A minibinder for cytokinin riboside 5'-monophosphate phosphoribohydrolase

Our target was cytokinin riboside 5'-monophosphate phosphoribohydrolase from a Rhodospirillaceae bacterium.

Target sequence: MTRPASICVFCGSSMGDNPAFRRLAYELGTMIAEADRRLIYGGGHVGLMGVVADAVLAGGGAVTGIIPGHLRRAEVEHTGVTDLIEVDDMFERKRLMVERSDAFVALPGGLGTIDEILDVITLAQLGQHSKPMVMLDAEGYWQPFRTLLEHTIACGYARAGIRDLYEIVTNLDGVLRVLGLKS

The site spanned two target helices, one carrying R22, R23 and Y26, the other V51, D54, L57 and A58. Neighboring loops contributed M15, H45 to G47, and H78 to G80. We started from a helical minibinder of 66 residues.

Starting sequence: DEFDELFAEFGKISPELYDLLTKNKKELIKKYQKKGMTEEQILIMFRRLAPDPEFLIEVTKKELAQ

Here is the predicted structure of the unmutated complex.
Amino acid sequence: MTRPASICVFCGSSMGDNPAFRRLAYELGTMIAEADRRLIYGGGHVGLMGVVADAVLAGGGAVTGIIPGHLRRAEVEHTGVTDLIEVDDMFERKRLMVERSDAFVALPGGLGTIDEILDVITLAQLGQHSKPMVMLDAEGYWQPFRTLLEHTIACGYARAGIRDLYEIVTNLDGVLRVLGLKS
Amino acid sequence: DEFDELFAEFGKISPELYDLLTKNKKELIKKYQKKGMTEEQILIMFRRLAPDPEFLIEVTKKELAQ
């Protein structure tokens, strides 16, 4: 009998301009709950973070939020999650999110989301884990990221093997496929 | 109550959403509470989703059909 695996979601602290991203965030959270997986996320109540967490809770799933003390007011900590873990800083937040998660999914987001994605990829490149990193691409949002990474390969600063350390998918069926989750 | 006030606001955006939520208020709250949500969490979720009223209708119908 398997214990619920955990899925970490990185996403924006704002809703963004495109309502399709909000729908995807909700549908991703529903899917995590239906797959009987625990959500690990940044612990905030705002933006796409709040949408994902609400959807998991509405599906009866478990949610662990990891939030630095200095950001509890700014991200309006989500007191309704199953567990809320306060950490000392952003480095501990990222370390614990990676340590506690079996897989990573990125929705659209800003610099914090990109930072978290790169942490996961870099740690995998260094051999510290082999967990999947999936970026859910809505309307080409993540294509500039791919272009940047390809540029680093073309210029000799990164090995071609980094292509295997993340995957960009365009829909939730792609997320399910990469994570080995069934409908 | 807070749900009635919130649903009235939704009626300004979508009469269909208003009708669905008011008609099924007690059942819907009970279903989400069985899943561990508090009334405050349910209100916040509805408020977050309401700017896309057709999506909230879809989510609500799926919940009621369970």

Every structure here was predicted, and every verdict on binding was computed from those structures rather than measured. Each variant was built on the current lead, meaning the best design up to that point, and compared with it.

1. We began with L49Y, in the binder's third helix, where leucine packed against target Y26. The variant ranked far worse, and the starting design remained the lead. No reliable pose emerged, so there were no new contacts to inspect. The larger ring may not have fitted these surroundings.

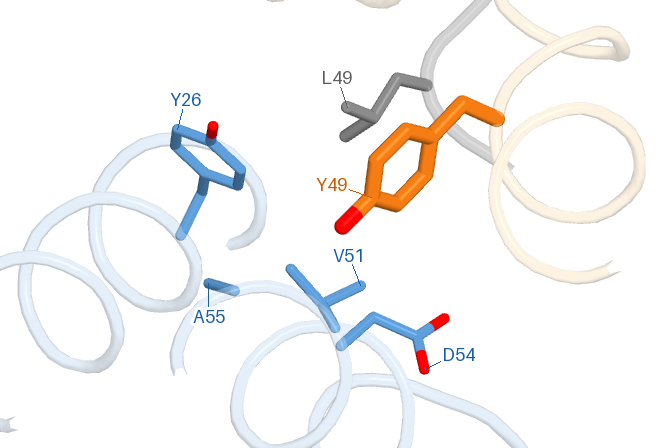
L49Y with target Y26, V51, D54 and A55, showing the old side chain in gray, the new one in orange and target residues in blue. Here and below, any dashes link polar atoms that lie close in one sampled model; the discussion ignores those that don't recur across predictions.

2. I44Q, on the same helix, replaced an isoleucine that rested against target H45. This was predicted to strengthen binding, and it became the current lead. Glutamine only grazed target D54, while binder R48 gained packing on D54 and lost its hydrogen bond to the H45 side chain. An amide may suit this polar patch, though the contacts offered no clear explanation.

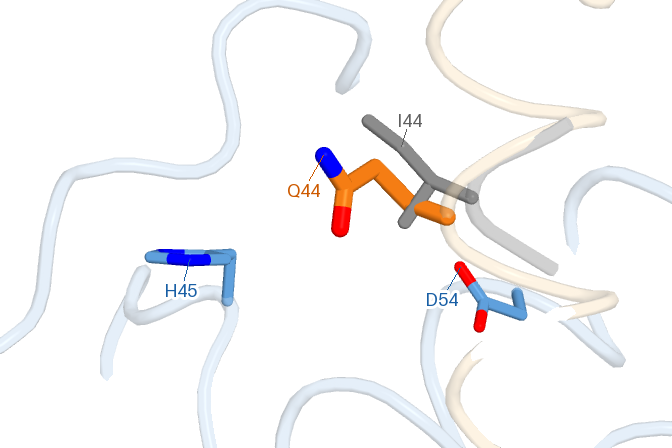
I44Q with target H45 and D54.

3. Next came M45I, also in helix 3, where methionine lay against target D54. The ranking hardly moved, so methionine stayed. Isoleucine touched target Y26 and A58 as well as D54, but the binder lost packing on target M15 and G80. The gains and losses may have cancelled.

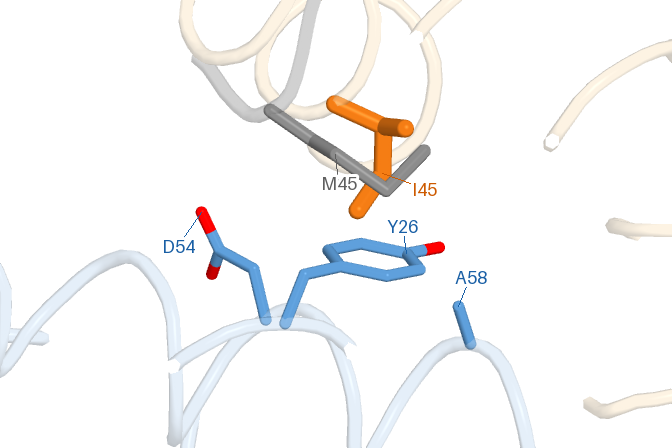
M45I with target Y26, D54 and A58.

4. Q41T shortened a helix 3 residue that packed on target G80 and hydrogen-bonded to its backbone. Here we saw a predicted gain, and threonine was carried forward. It packed on target H78 instead, while binder Q44 settled against target H45, R48 recovered its hydrogen bond there, and L49 reached target R22. The shorter side chain perhaps let the helix sit more snugly.

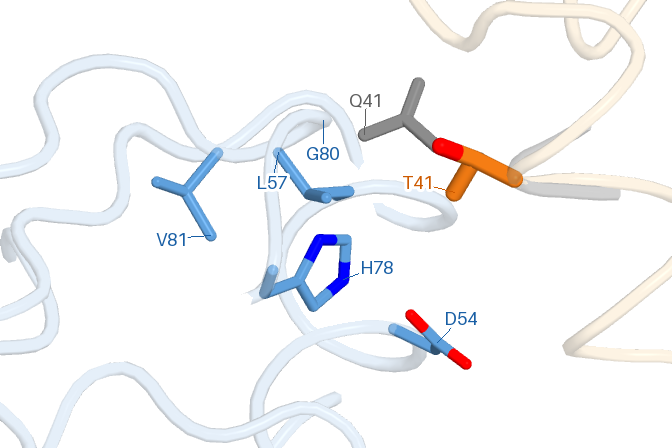
Q41T with target D54, L57, H78, G80 and V81.

5. L49Y was then tried on this lead, whose leucine touched both R22 and Y26 of the target. The predicted loss was large, and leucine stayed. Tyrosine packed on target V51 and hydrogen-bonded to its backbone, giving up the leucine's partners. Binder R48 also lay against V51 in the lead, so crowding was one possible cause.

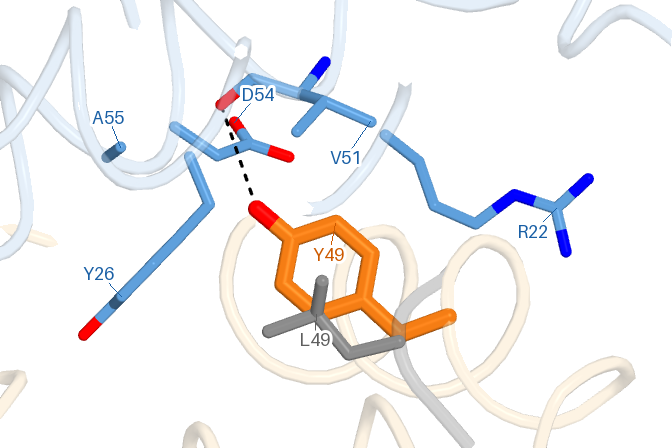
L49Y with target R22, Y26, V51, D54 and A55.

6. R48N changed a well-connected residue in helix 3. The arginine packed on target M15, H45, G50 and V51, hydrogen-bonded to H45, and formed a salt bridge with D54. The variant ranked better and took over as the current lead. Asparagine kept the M15 contact, and its backbone hydrogen-bonded to target R22. Burying a bulky, charged group may have cost more than its contacts returned.

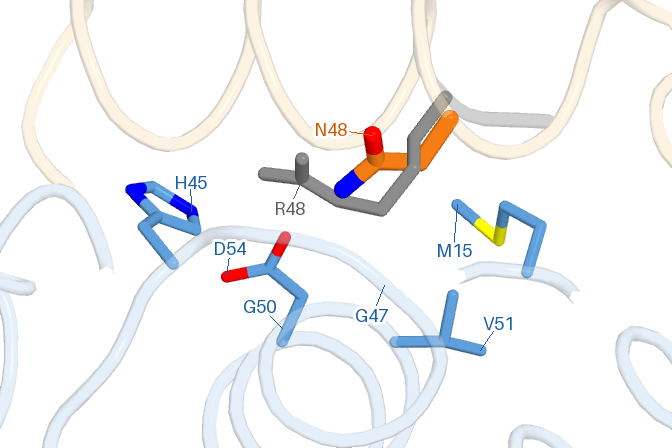
R48N with target M15, H45, G47, G50, V51 and D54.

7. Moving to helix 4, V59M replaced a valine that sat against target Y26. The mutation was expected to hurt and was dropped. Methionine touched the same tyrosine and found no other partner, so its extra length and flexibility may have been a cost without a return.

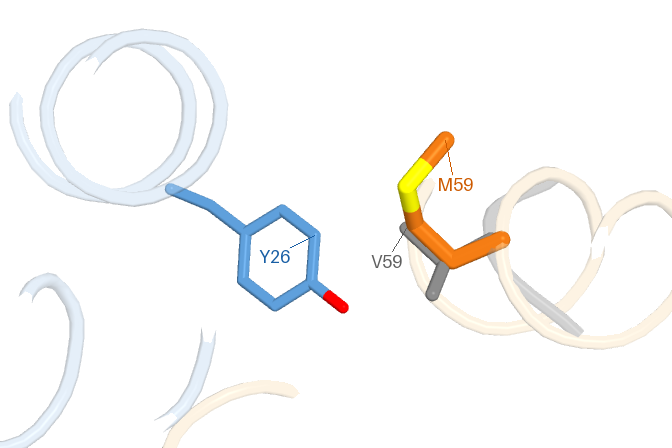
V59M with target Y26.

8. F55K, also in helix 4, put lysine in place of a ring that packed on target R23 and Y26. It was predicted to weaken binding sharply, and we kept the lead. Lysine barely reached Y26 and the pose shifted, with the binder losing contacts at target L57 and A58 and gaining others at T79 and G80. A positive charge near target arginines was probably a poor substitute for a broad hydrophobic surface.

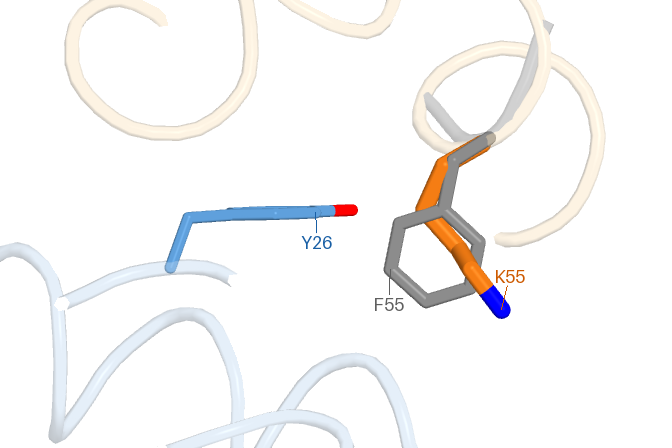
F55K with target Y26, the old binder laid onto the new pose.

9. In the loop between helices 3 and 4, P51S replaced a proline that leaned on target R22. This variant ranked worse and was set aside. Serine hydrogen-bonded to R22, but binder N48 and L49 both lost their hold on that arginine. The new bond may have drawn R22 away from them.

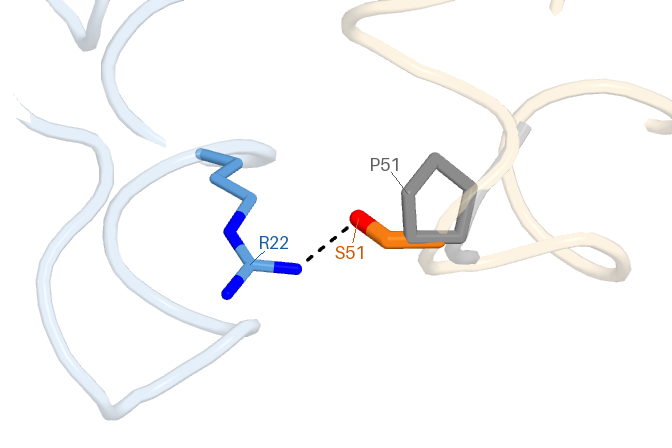
P51S with target R22.

10. E63K reversed a charge late in helix 4, where glutamate only brushed target A58. Predicted binding was essentially unchanged, and the lead stood. Lysine hydrogen-bonded to the A58 backbone while binder K35 lost its own bond there, so one donor seemed simply to replace another.

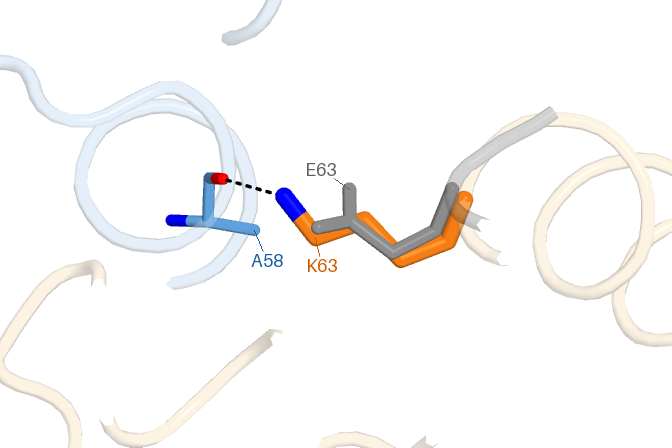
E63K with target A58.

11. D52N removed the charge from a loop aspartate that formed a salt bridge with target R23. The result was a predicted loss, so aspartate stayed. Asparagine made only glancing contact with target P19 and R22. Since the two side chains are nearly the same size, the charge was probably what mattered.

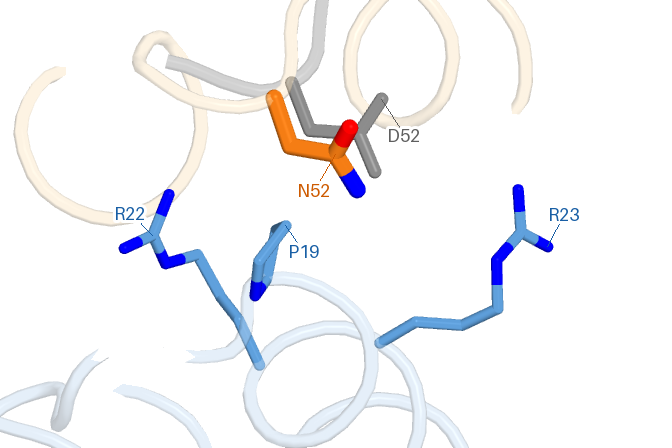
D52N with target P19, R22 and R23.

12. P51G took away the loop proline's ring, which packed on target R22. The variant ranked about level with the lead and was not adopted. Glycine scarcely touched R22, and binder N48 gained a hydrogen bond to the backbone of target H45. The ring thus looked dispensable, suggesting that serine's trouble came from its own side chain.

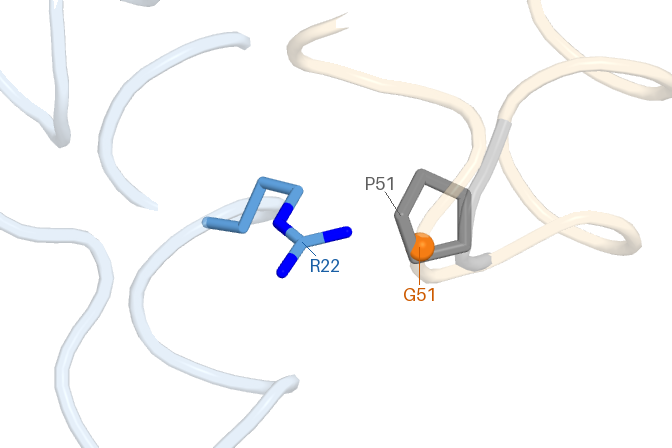
P51G with target R22.

13. E40Q/F55L combined two mutations. Binder E40, in helix 3, barely met target T79, while F55 packed on target R23 and Y26. Together they made no appreciable difference to the ranking, and neither was kept. Q40 had no stable partner, L55 packed on target R22 and R23, and binder N48 hydrogen-bonded to the target H45 backbone. Leucine may have been large and hydrophobic enough to stand in, although its effect was not isolated.

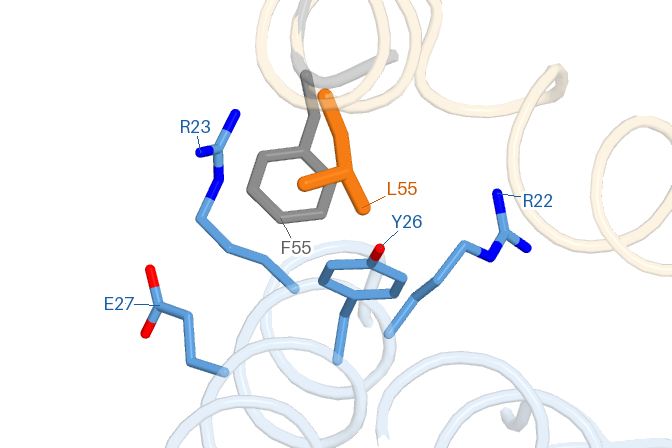
F55L with target R22, R23, Y26 and E27.

14. F55V put a small, branched residue in place of that same ring against target R23 and Y26. It was expected to reduce affinity greatly, and phenylalanine remained. Valine touched only R23, and binder D52 lost its salt bridge to that arginine. Taken with lysine and leucine, this suggested that the position needed both hydrophobicity and reach.

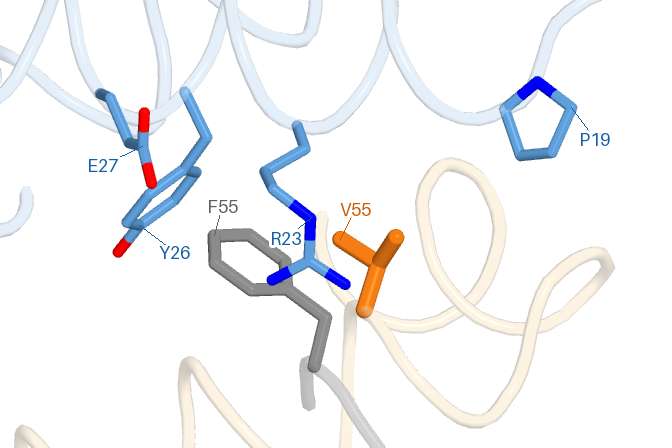
F55V with target P19, R23, Y26 and E27.

15. L49Y/A50G changed neighbors at the end of helix 3. Leucine packed on target R22 and Y26, and alanine had no lasting target contact. The pair was expected to enhance affinity and became the current lead. Y49 packed on target V51, while G50 made no steady contact. Binder N48 left target M15 and R22 to pack on V46 and hydrogen-bond to the G47 backbone, and binder Q44 bonded to the H45 backbone.

Why had tyrosine fared so differently before? Glycine may have let the helix end adjust, or the earlier R48N may have cleared space. Neither L49Y nor A50G was tried alone on the N48 background, so we could not divide the credit.

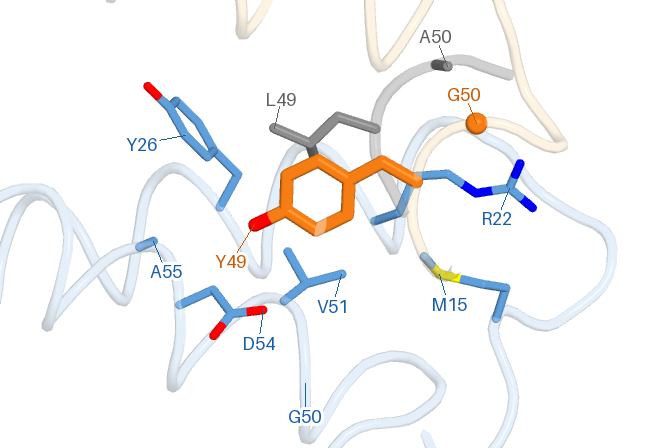
L49Y/A50G with target M15, R22, Y26, G50, V51, D54 and A55.

16. K35R/E54K altered helices 2 and 4. Binder K35 packed on target A58 and hydrogen-bonded to its backbone, while binder E54 just grazed target R23. The combination was predicted to weaken binding and was discarded. R35 reproduced the lysine's contacts, and K54 placed a positive charge near R23. Repulsion was a plausible cause, but the mutations were not tested separately.

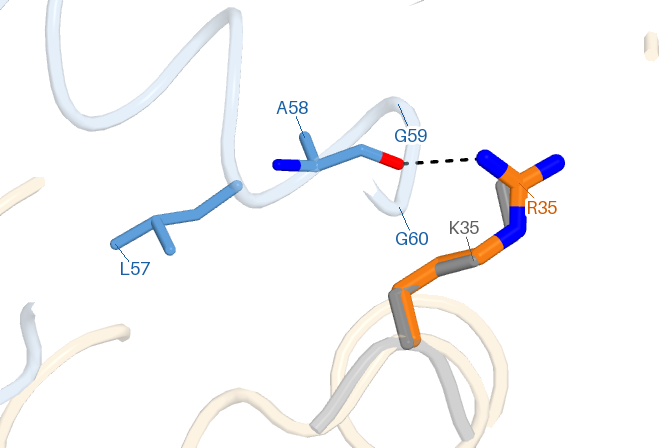
K35R with target L57, A58, G59 and G60.

17. D52E lengthened the loop aspartate, which in this lead packed on target R22 and formed a salt bridge with it. The variant ranked far worse, leaving the lead in place. Glutamate packed on target P19 and R22 and paired with both R22 and R23, yet binder Q44 lost its bond to the target H45 backbone. The longer side chain may have nudged the binder out of position, though the contacts did not fully explain so large a loss.

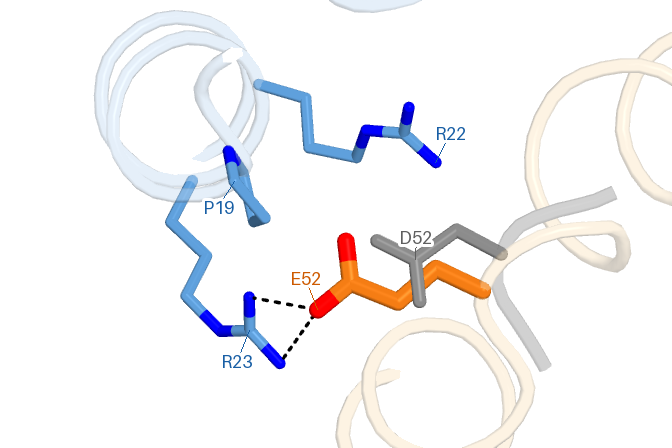
D52E with target P19, R22 and R23.

The best design overall was variant 15, carrying Q41T/I44Q/R48N/L49Y/A50G. It ranked far better than the start, and its interface was predicted with confidence.

Final sequence: DEFDELFAEFGKISPELYDLLTKNKKELIKKYQKKGMTEETILQMFRNYGPDPEFLIEVTKKELAQ

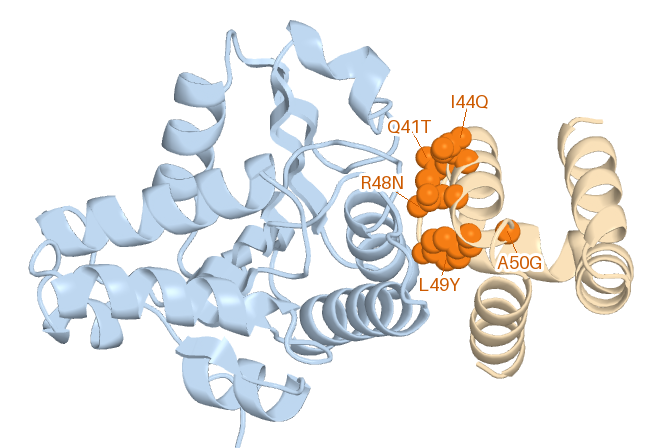
The final complex, with the target in pale blue, the binder in pale orange and side chains that differ from the start as orange spheres.

So what did this target want? Along the target's H45 to G47 loop and H78, the predictions favored modest, uncharged polar side chains: binder T41, Q44 and N48. They favored Y49 against target V51, but only in the design that also had N48 and G50. On the helix bearing target R22, R23 and Y26, they preferred a large hydrophobic residue at binder position 55, a compact valine at 59, and a short acid, aspartate, at 52. Binder E58 added a salt bridge to R23, and binder Y32, K35, M37 and M45 covered the target surface from D54 to A58, though most of these were not probed individually.

The predictions argued against lysine or valine at binder position 55, methionine at 59, serine at 51, asparagine or glutamate at 52, and probably added positive charge near target R23. Throughout, fit appeared to matter more than the number of hydrogen bonds or salt bridges.